Mutating a minibinder against an actinomycete nitroreductase

The starting design is a 65-residue minibinder that lays two helices against a largely hydrophobic helix and adjoining loop of an actinomycete nitroreductase, while its tail reaches toward further loops.

Target sequence: MKDRFTRFISRANVRVYRTTGGRLWNSMLGMPVLLLTVNGRRTGIARTKPVIYFEDDGSYVVVGSLGGEPTEPLWFRNLRAASTAAVQVGARTTDVDVLVVEGEERERLWKKATELASFFTAYQARTDRVFPLARLTPRA

Starting design: NEFSKEDQEKRLEFMKAFNDFEDILYKNGGKATPEEREAFKDLYKEHKEILDKFMKYYPEYFFGQ

Predicted complex (target, then binder):
Amino acid sequence: MKDRFTRFISRANVRVYRTTGGRLWNSMLGMPVLLLTVNGRRTGIARTKPVIYFEDDGSYVVVGSLGGEPTEPLWFRNLRAASTAAVQVGARTTDVDVLVVEGEERERLWKKATELASFFTAYQARTDRVFPLARLTPRA
Amino acid sequence: NEFSKEDQEKRLEFMKAFNDFEDILYKNGGKATPEEREAFKDLYKEHKEILDKFMKYYPEYFFGQ
Repeated sequence: MKDRFTRFISRANVRVYRTTGGRLWNSMLGMPVLLLTVNGRRTGIARTKPVIYFEDDGSYVVVGSLGGEPTEPLWFRNLRAASTAAVQVGARTTDVDVLVVEGEERERLWKKATELASFFTAYQARTDRVFPLARLTPRA
Repeated sequence: NEFSKEDQEKRLEFMKAFNDFEDILYKNGGKATPEEREAFKDLYKEHKEILDKFMKYYPEYFFGQ
């Protein structure tokens, strides 16, 4: 269960990122951050979260690791249920198509993730859960 | 416990300071002026130690919910 400070920091990050057009608080652990907005699969209510990403072949790739927690993050479950989402990268907000990658493509992107940010390896060591990855491709 | 009583006090200090900063943002229609962007950098720098510690220990909790 998340504590009060964890929830506060997430909301503060979104607020700063949004109000500055991604000029401030746009990175975490040396990796760039985007704002991901996805409708809740049961509520339909849009929720926005700051998420670490990397680029691959014109798409944004995100990892549902939640620091190695044993359960998949809610934002990823919502993303998995959605065909589209919105991302803010810097000052630009763009609609994206969502693809949860599998097989050899998932393995390739996982390897790229761990090469870009070694903390993903530490997160994977905390759990038996295989982290899902999603490719977010700009629609326009 | 990874965070001491002193660390918890520093967390509370940051939360109070950020709430004050956020009140200013609301008054400006939700966009940060250049002056407010500099004020946030100063705020972050002032509390950097506790923020860096928290980010290092719980990095993904901020992004998941």

Every structure and effect on binding here is computationally predicted, not measured. Each candidate is made from the best design so far, called the template, and compared with it. Mutations are always in the binder.

Problem 1. Binder Phe14 rests against target Phe5, Phe8 and Ile9. Is predicted binding tighter or looser after Phe14→Glu?

Solution. Far looser, and no reliable pose emerges. This greasy patch probably cannot accommodate a buried charge.

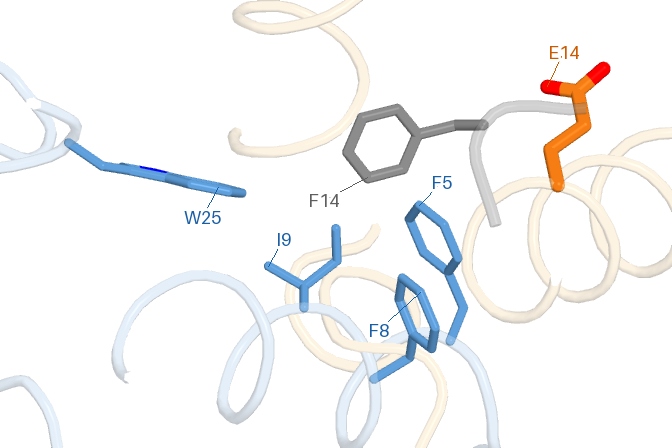
Phe14→Glu overlaid on the template pose, with the old side chain gray, the new one orange and target Phe5, Phe8, Ile9 and Trp25 blue. Here and below, any dashes link polar atoms that lie close in one sampled model; the text follows the consensus of the predictions, so the two can differ.

Problem 2. Binder Arg11 pairs with target Asp3 and touches Phe5, while binder Arg37 meets target Thr20, Leu24 and the like-charged Arg23. Does Arg11→Ala/Arg37→Leu strengthen the modelled hold?

Solution. No, it stays roughly level, and the template stands. Losing both a salt bridge and a repulsion may balance out.

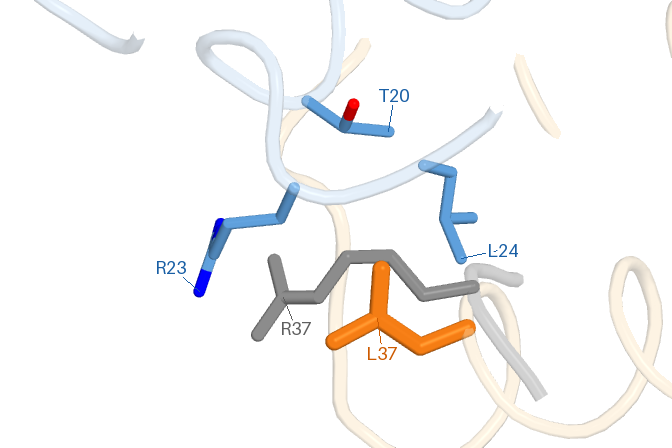
Arg37→Leu beside target Thr20, Arg23 and Leu24.

Problem 3. Binder Ala32 shares a backbone hydrogen bond with target Thr19, and binder Leu51 grazes target Phe5 and Ile9. Does Ala32→Val/Leu51→Phe make a better predicted binder?

Solution. No, a worse one. Valine meets target Thr20 and Leu24, and phenylalanine reaches target Ile9, Trp25 and Met28. The added packing may not repay the lost hydrogen bond.

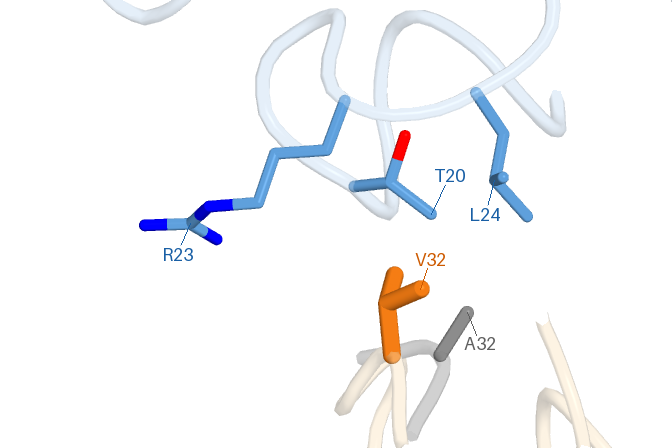
Ala32→Val beside target Thr20, Arg23 and Leu24.

Problem 4. Binder Phe21 only brushes target Val16. Is computed binding tighter or looser after Phe21→Leu?

Solution. Neither, really. The pose shifts and leucine finds no lasting contact, suggesting the ring contributes little.

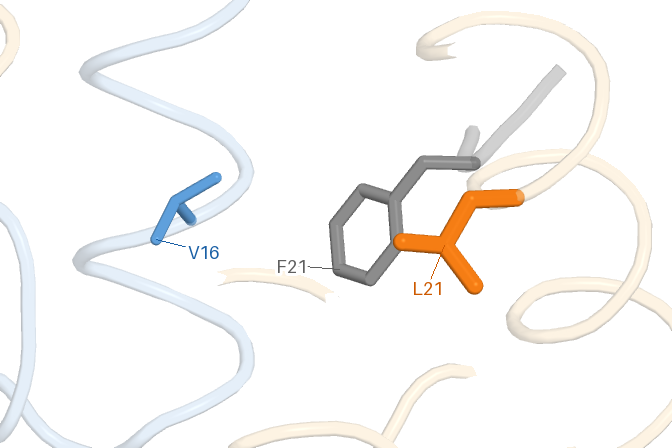
Phe21→Leu near target Val16.

Problem 5. Binder Tyr26 has no consistent partner, while binder Phe40 nestles among target Val16, Leu24 and Trp25. Does Tyr26→Val/Phe40→Asn strengthen the predicted grip?

Solution. No, it gets far weaker, with no dependable pose. A polar amide in that hydrophobic cluster is the likelier cause, though the mutations come together.

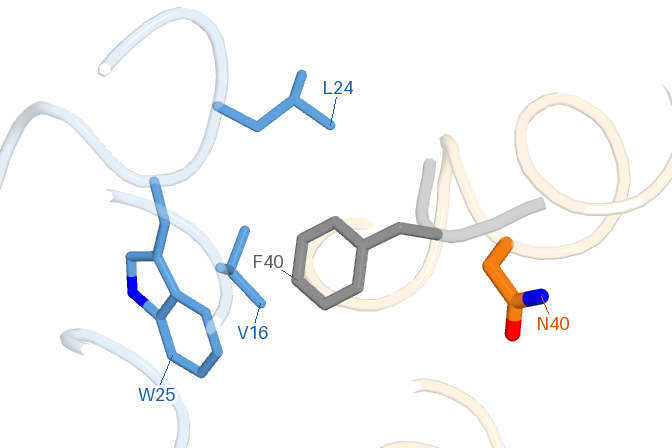
Phe40→Asn overlaid on the template pose, with target Val16, Leu24 and Trp25.

Problem 6. Binder Phe54 lies against target Phe5, Thr6 and Ile9. Is Phe54→Thr expected to make a better binder?

Solution. Yes, and this candidate becomes the template. Threonine touches only target Phe5, while binder Phe18 gains target Arg15. A smaller side chain may let the helices settle more comfortably.

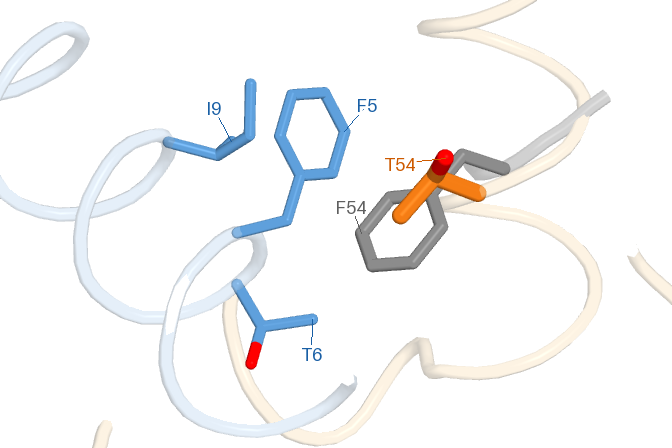
Phe54→Thr beside target Phe5, Thr6 and Ile9.

Problem 7. Binder Phe18 touches target Phe8, Ala12, Arg15 and Val16, and binder Glu22 pairs with that arginine. Is modelled binding tighter or looser after Phe18→Met/Glu22→Asp?

Solution. Looser. The salt bridge survives, but methionine keeps only target Phe8 and Ala12, and the backbone bond to target Thr19 disappears. Reduced coverage of the helix may be responsible.

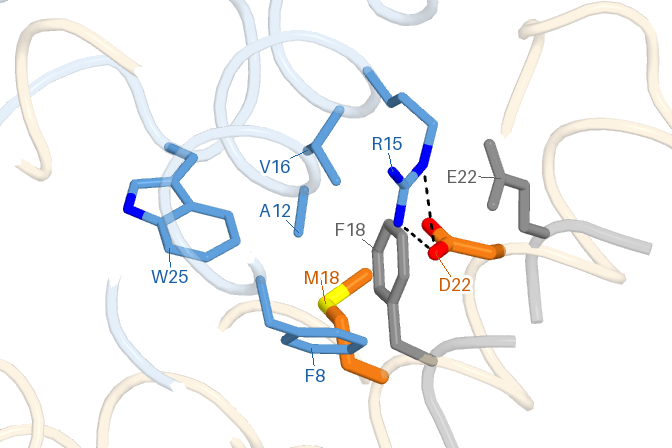
Phe18→Met/Glu22→Asp with target Phe8, Ala12, Arg15 and Val16.

Problem 8. Binder Phe63 leans on target Ile52. Does Phe63→Leu strengthen the computed hold?

Solution. No, it stays about where it was. Leucine keeps that contact and adds target Met28 and a backbone bond to target Trp75, so the ring seems dispensable.

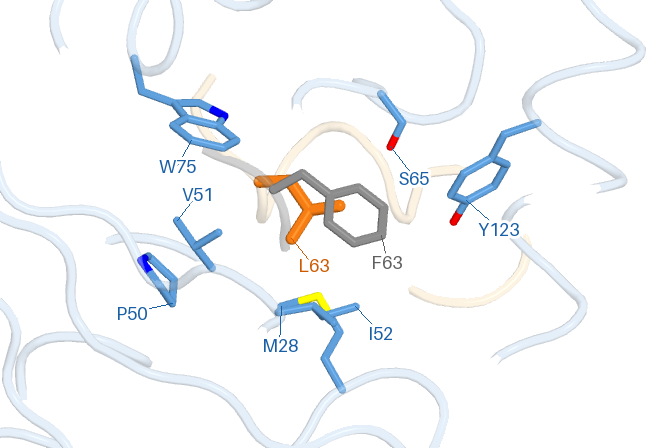
Phe63→Leu among target Met28, Ile52 and Trp75.

Problem 9. Binder Arg11 and Leu51 now touch target Phe5 and Ile9, respectively. Does Arg11→Ala/Leu51→Phe make a better predicted binder?

Solution. No, a far worse one, lacking a trustworthy pose. Both candidates with binder Phe51 fare poorly, which suggests crowding, but neither isolates it.

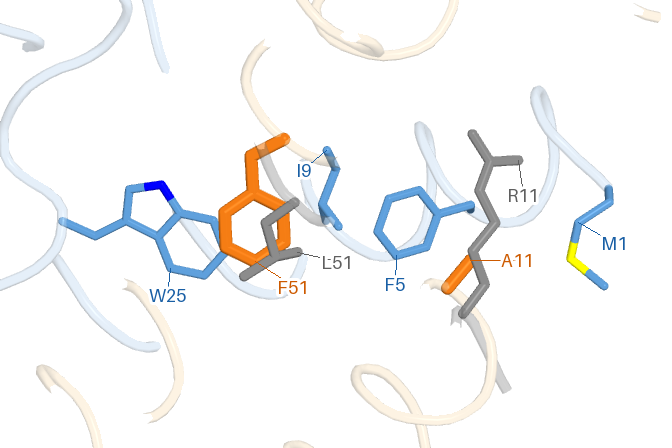
Arg11→Ala/Leu51→Phe with target Met1, Phe5, Ile9 and Trp25.

Problem 10. Binder Tyr44 and Glu60 contact target Trp25 and Leu66, respectively. Is predicted binding tighter or looser after Tyr44→Phe/Glu60→Gly?

Solution. Tighter, and both mutations enter the template. Phenylalanine keeps the tryptophan contact, glycine skims target Leu66 and Gly67, and a shifted pose brings binder Leu25 onto target Val16 and Thr20. Shedding the hydroxyl, the charge or both may ease this fit.

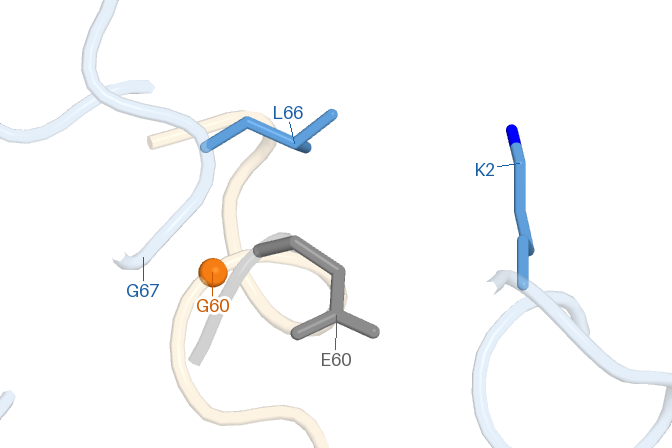
Glu60→Gly near target Lys2, Leu66 and Gly67.

Problem 11. Binder Phe44 sits against target Trp25. Does Phe44→Val strengthen the modelled grip?

Solution. No, it gets much weaker. Valine makes no lasting contact, probably being too short to reach the tryptophan that both aromatic residues touch.

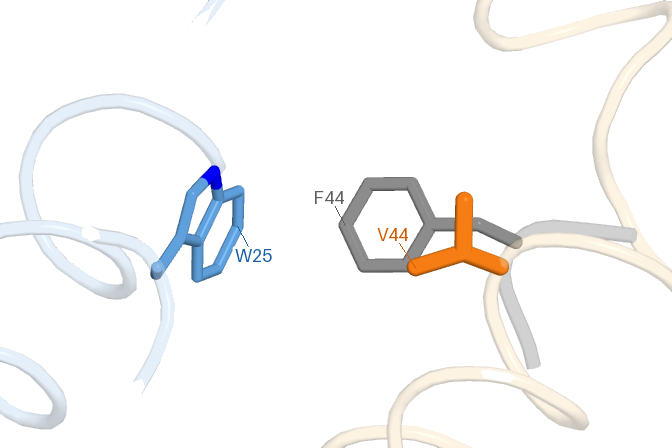
Phe44→Val with target Trp25.

Problem 12. Binder Met55 contacts target Met28. Is Met55→Val expected to make a better binder?

Solution. No, a far worse one. Valine meets target Leu29 instead, and binder Tyr61 loses target Met1 and Leu66. Methionine's flexible reach may help seat the neighboring tail.

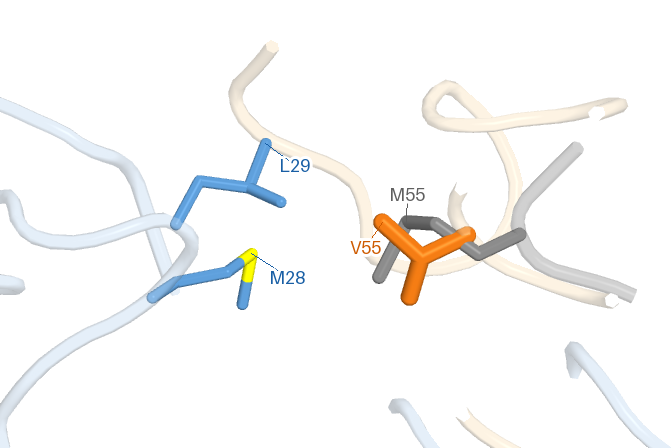
Met55→Val beside target Met28 and Leu29.

Problem 13. Binder Phe63 now touches target Met28, Leu29 and Ile52. Is computed binding tighter or looser after Phe63→Asn?

Solution. Neither, really. Asparagine hydrogen-bonds to target Asn13 and touches Pro50, perhaps compensating for the lost packing.

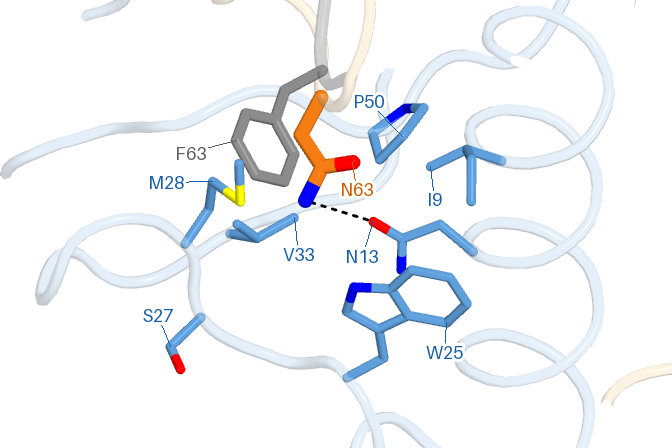
Phe63→Asn among target Asn13, Met28 and Pro50.

Problem 14. Binder Lys56 just grazes target Arg126. Does Lys56→Gln strengthen the predicted hold?

Solution. Yes, and this becomes the template. Glutamine has no regular partner, but the pose shifts, bringing binder Phe14, Phe40 and Met55 onto target Phe8, Leu24 and Ile9, respectively. Removing a positive charge near the arginine may permit this.

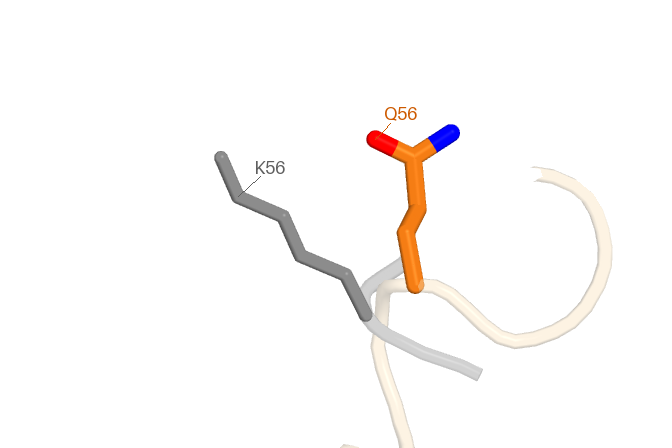
Lys56→Gln, with no target residue near enough to draw.

Problem 15. Binder Gln65 rests on target Trp25 and hydrogen-bonds to its backbone and to target Ser27. Does Gln65→Leu make a better predicted binder?

Solution. No, a worse one. The pose moves and leucine merely brushes target Leu66 and Trp75, probably because its side chain cannot form those anchoring bonds.

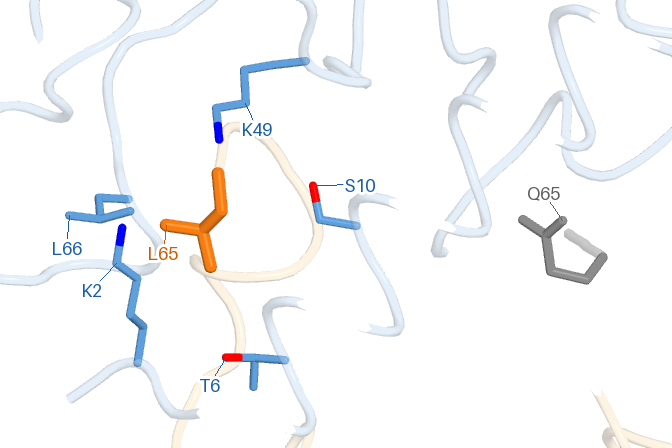
Gln65→Leu with target Lys2, Thr6, Ser10, Lys49 and Leu66.

Problem 16. Binder Arg37 now hydrogen-bonds to the backbone of target Arg23 and touches Leu24. Is modelled binding tighter or looser after Arg37→Asp?

Solution. Far looser. Aspartate forms a salt bridge with target Arg23, but the binder shifts, its Phe18 leaving target Trp25 and its Leu25 leaving target Val16 and Thr20. That packing seems worth more than the charge pair.

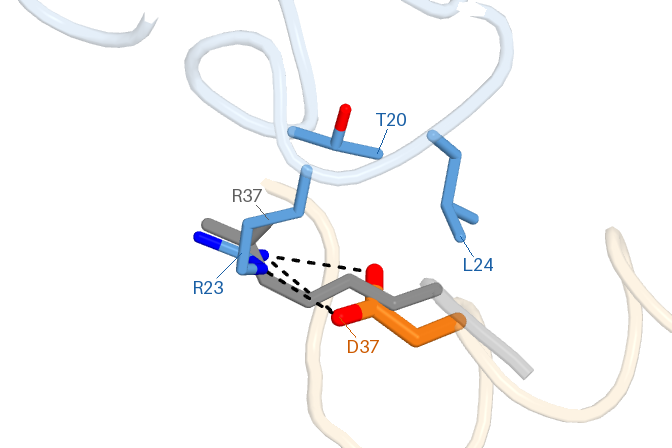
Arg37→Asp beside target Thr20, Arg23 and Leu24.

Problem 17. Binder Tyr26 now touches target Thr19, and binder Tyr58 lies against target Gly67 and Tyr123. Does Tyr26→Leu/Tyr58→His strengthen the computed grip?

Solution. No, it weakens. Leucine keeps its partner, but histidine has none and the tail loses hydrogen bonds. This points to position 58 without isolating it.

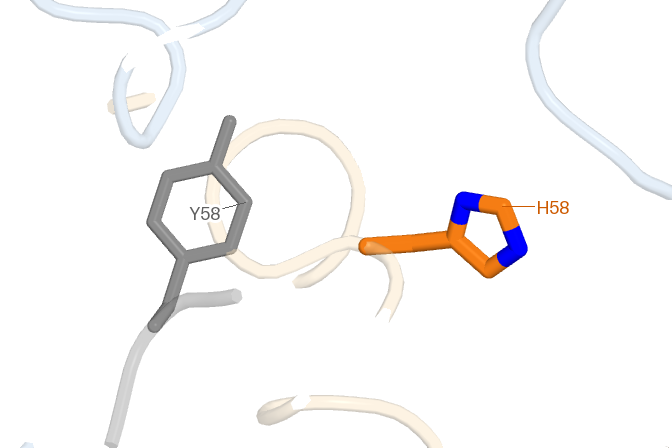
Tyr58→His, with no target residue within drawing distance.

Problem 18. Binder Gly60 lightly touches target Leu29 and Gly30. Is Gly60→Asp expected to make a better binder?

Solution. No, a far worse one. Aspartate meets target Leu66, as glutamate did, and the altered pose loses packing against target Phe8, Ile9 and Leu24. The tail may need glycine's flexibility or its lack of charge.

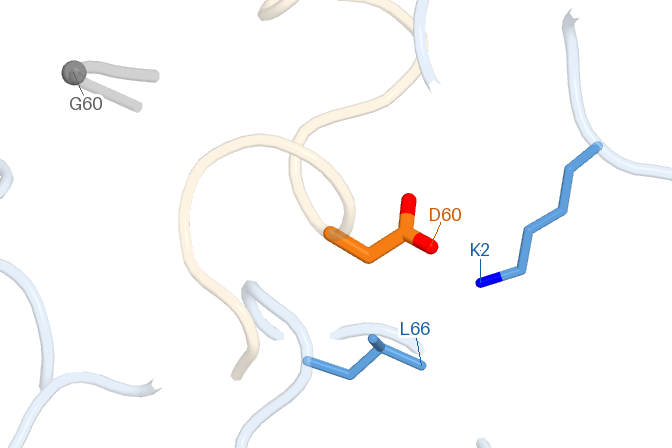
Gly60→Asp near target Lys2 and Leu66.

Problem 19. Binder Phe40 presses against target Leu24 and Trp25. Is predicted binding tighter or looser after Phe40→Met?

Solution. Far looser. Methionine touches target Val16, Thr20 and Leu24 in a shifted pose, but both it and binder Phe18 miss target Trp25. Together with the asparagine candidate, this suggests the ring itself matters.

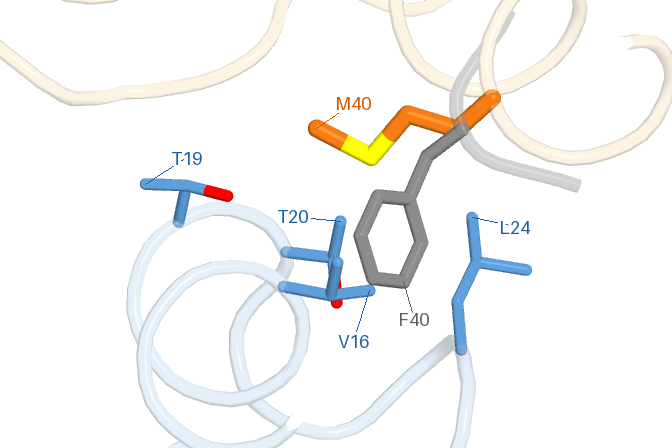
Phe40→Met among target Val16, Thr19, Thr20 and Leu24.

The best design is the candidate from Problem 14, carrying Tyr44→Phe/Phe54→Thr/Lys56→Gln/Glu60→Gly. Its interface is modelled with confidence, and it is predicted to bind far better than the start.

Final design: NEFSKEDQEKRLEFMKAFNDFEDILYKNGGKATPEEREAFKDLFKEHKEILDKTMQYYPGYFFGQ

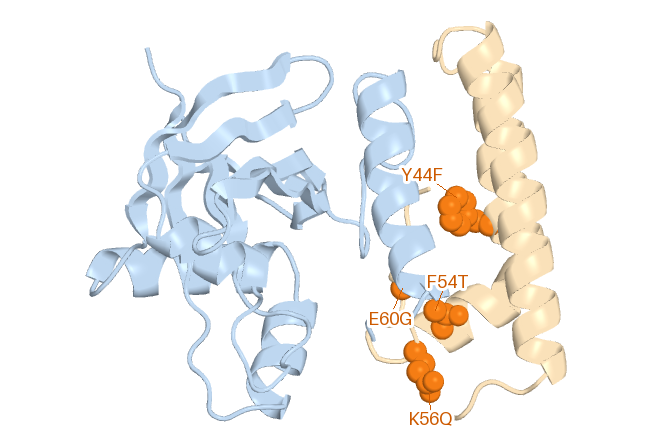
The final complex, with the target pale blue, the binder pale orange and side chains that differ from the start as orange spheres.

The predictions favor a binder with an aromatic core: Phe14 and probably Phe18 along the target helix from Phe5 to Val16, and binder Phe40 and Phe44 against target Trp25. Around that core, they favor a long, flexible Met55, a small Thr54, an uncharged residue at 56, glycine at 60 and a hydrogen-bonding Gln65, with less certain support for Ala32, Leu51 and Tyr58. Binder positions 21 and 63 tolerate the substitutions tried. The predictions argue against acidic residues at 14, 37 or 60, against replacing the core rings with smaller or non-aromatic side chains, and against gaining a salt bridge at the expense of hydrophobic packing.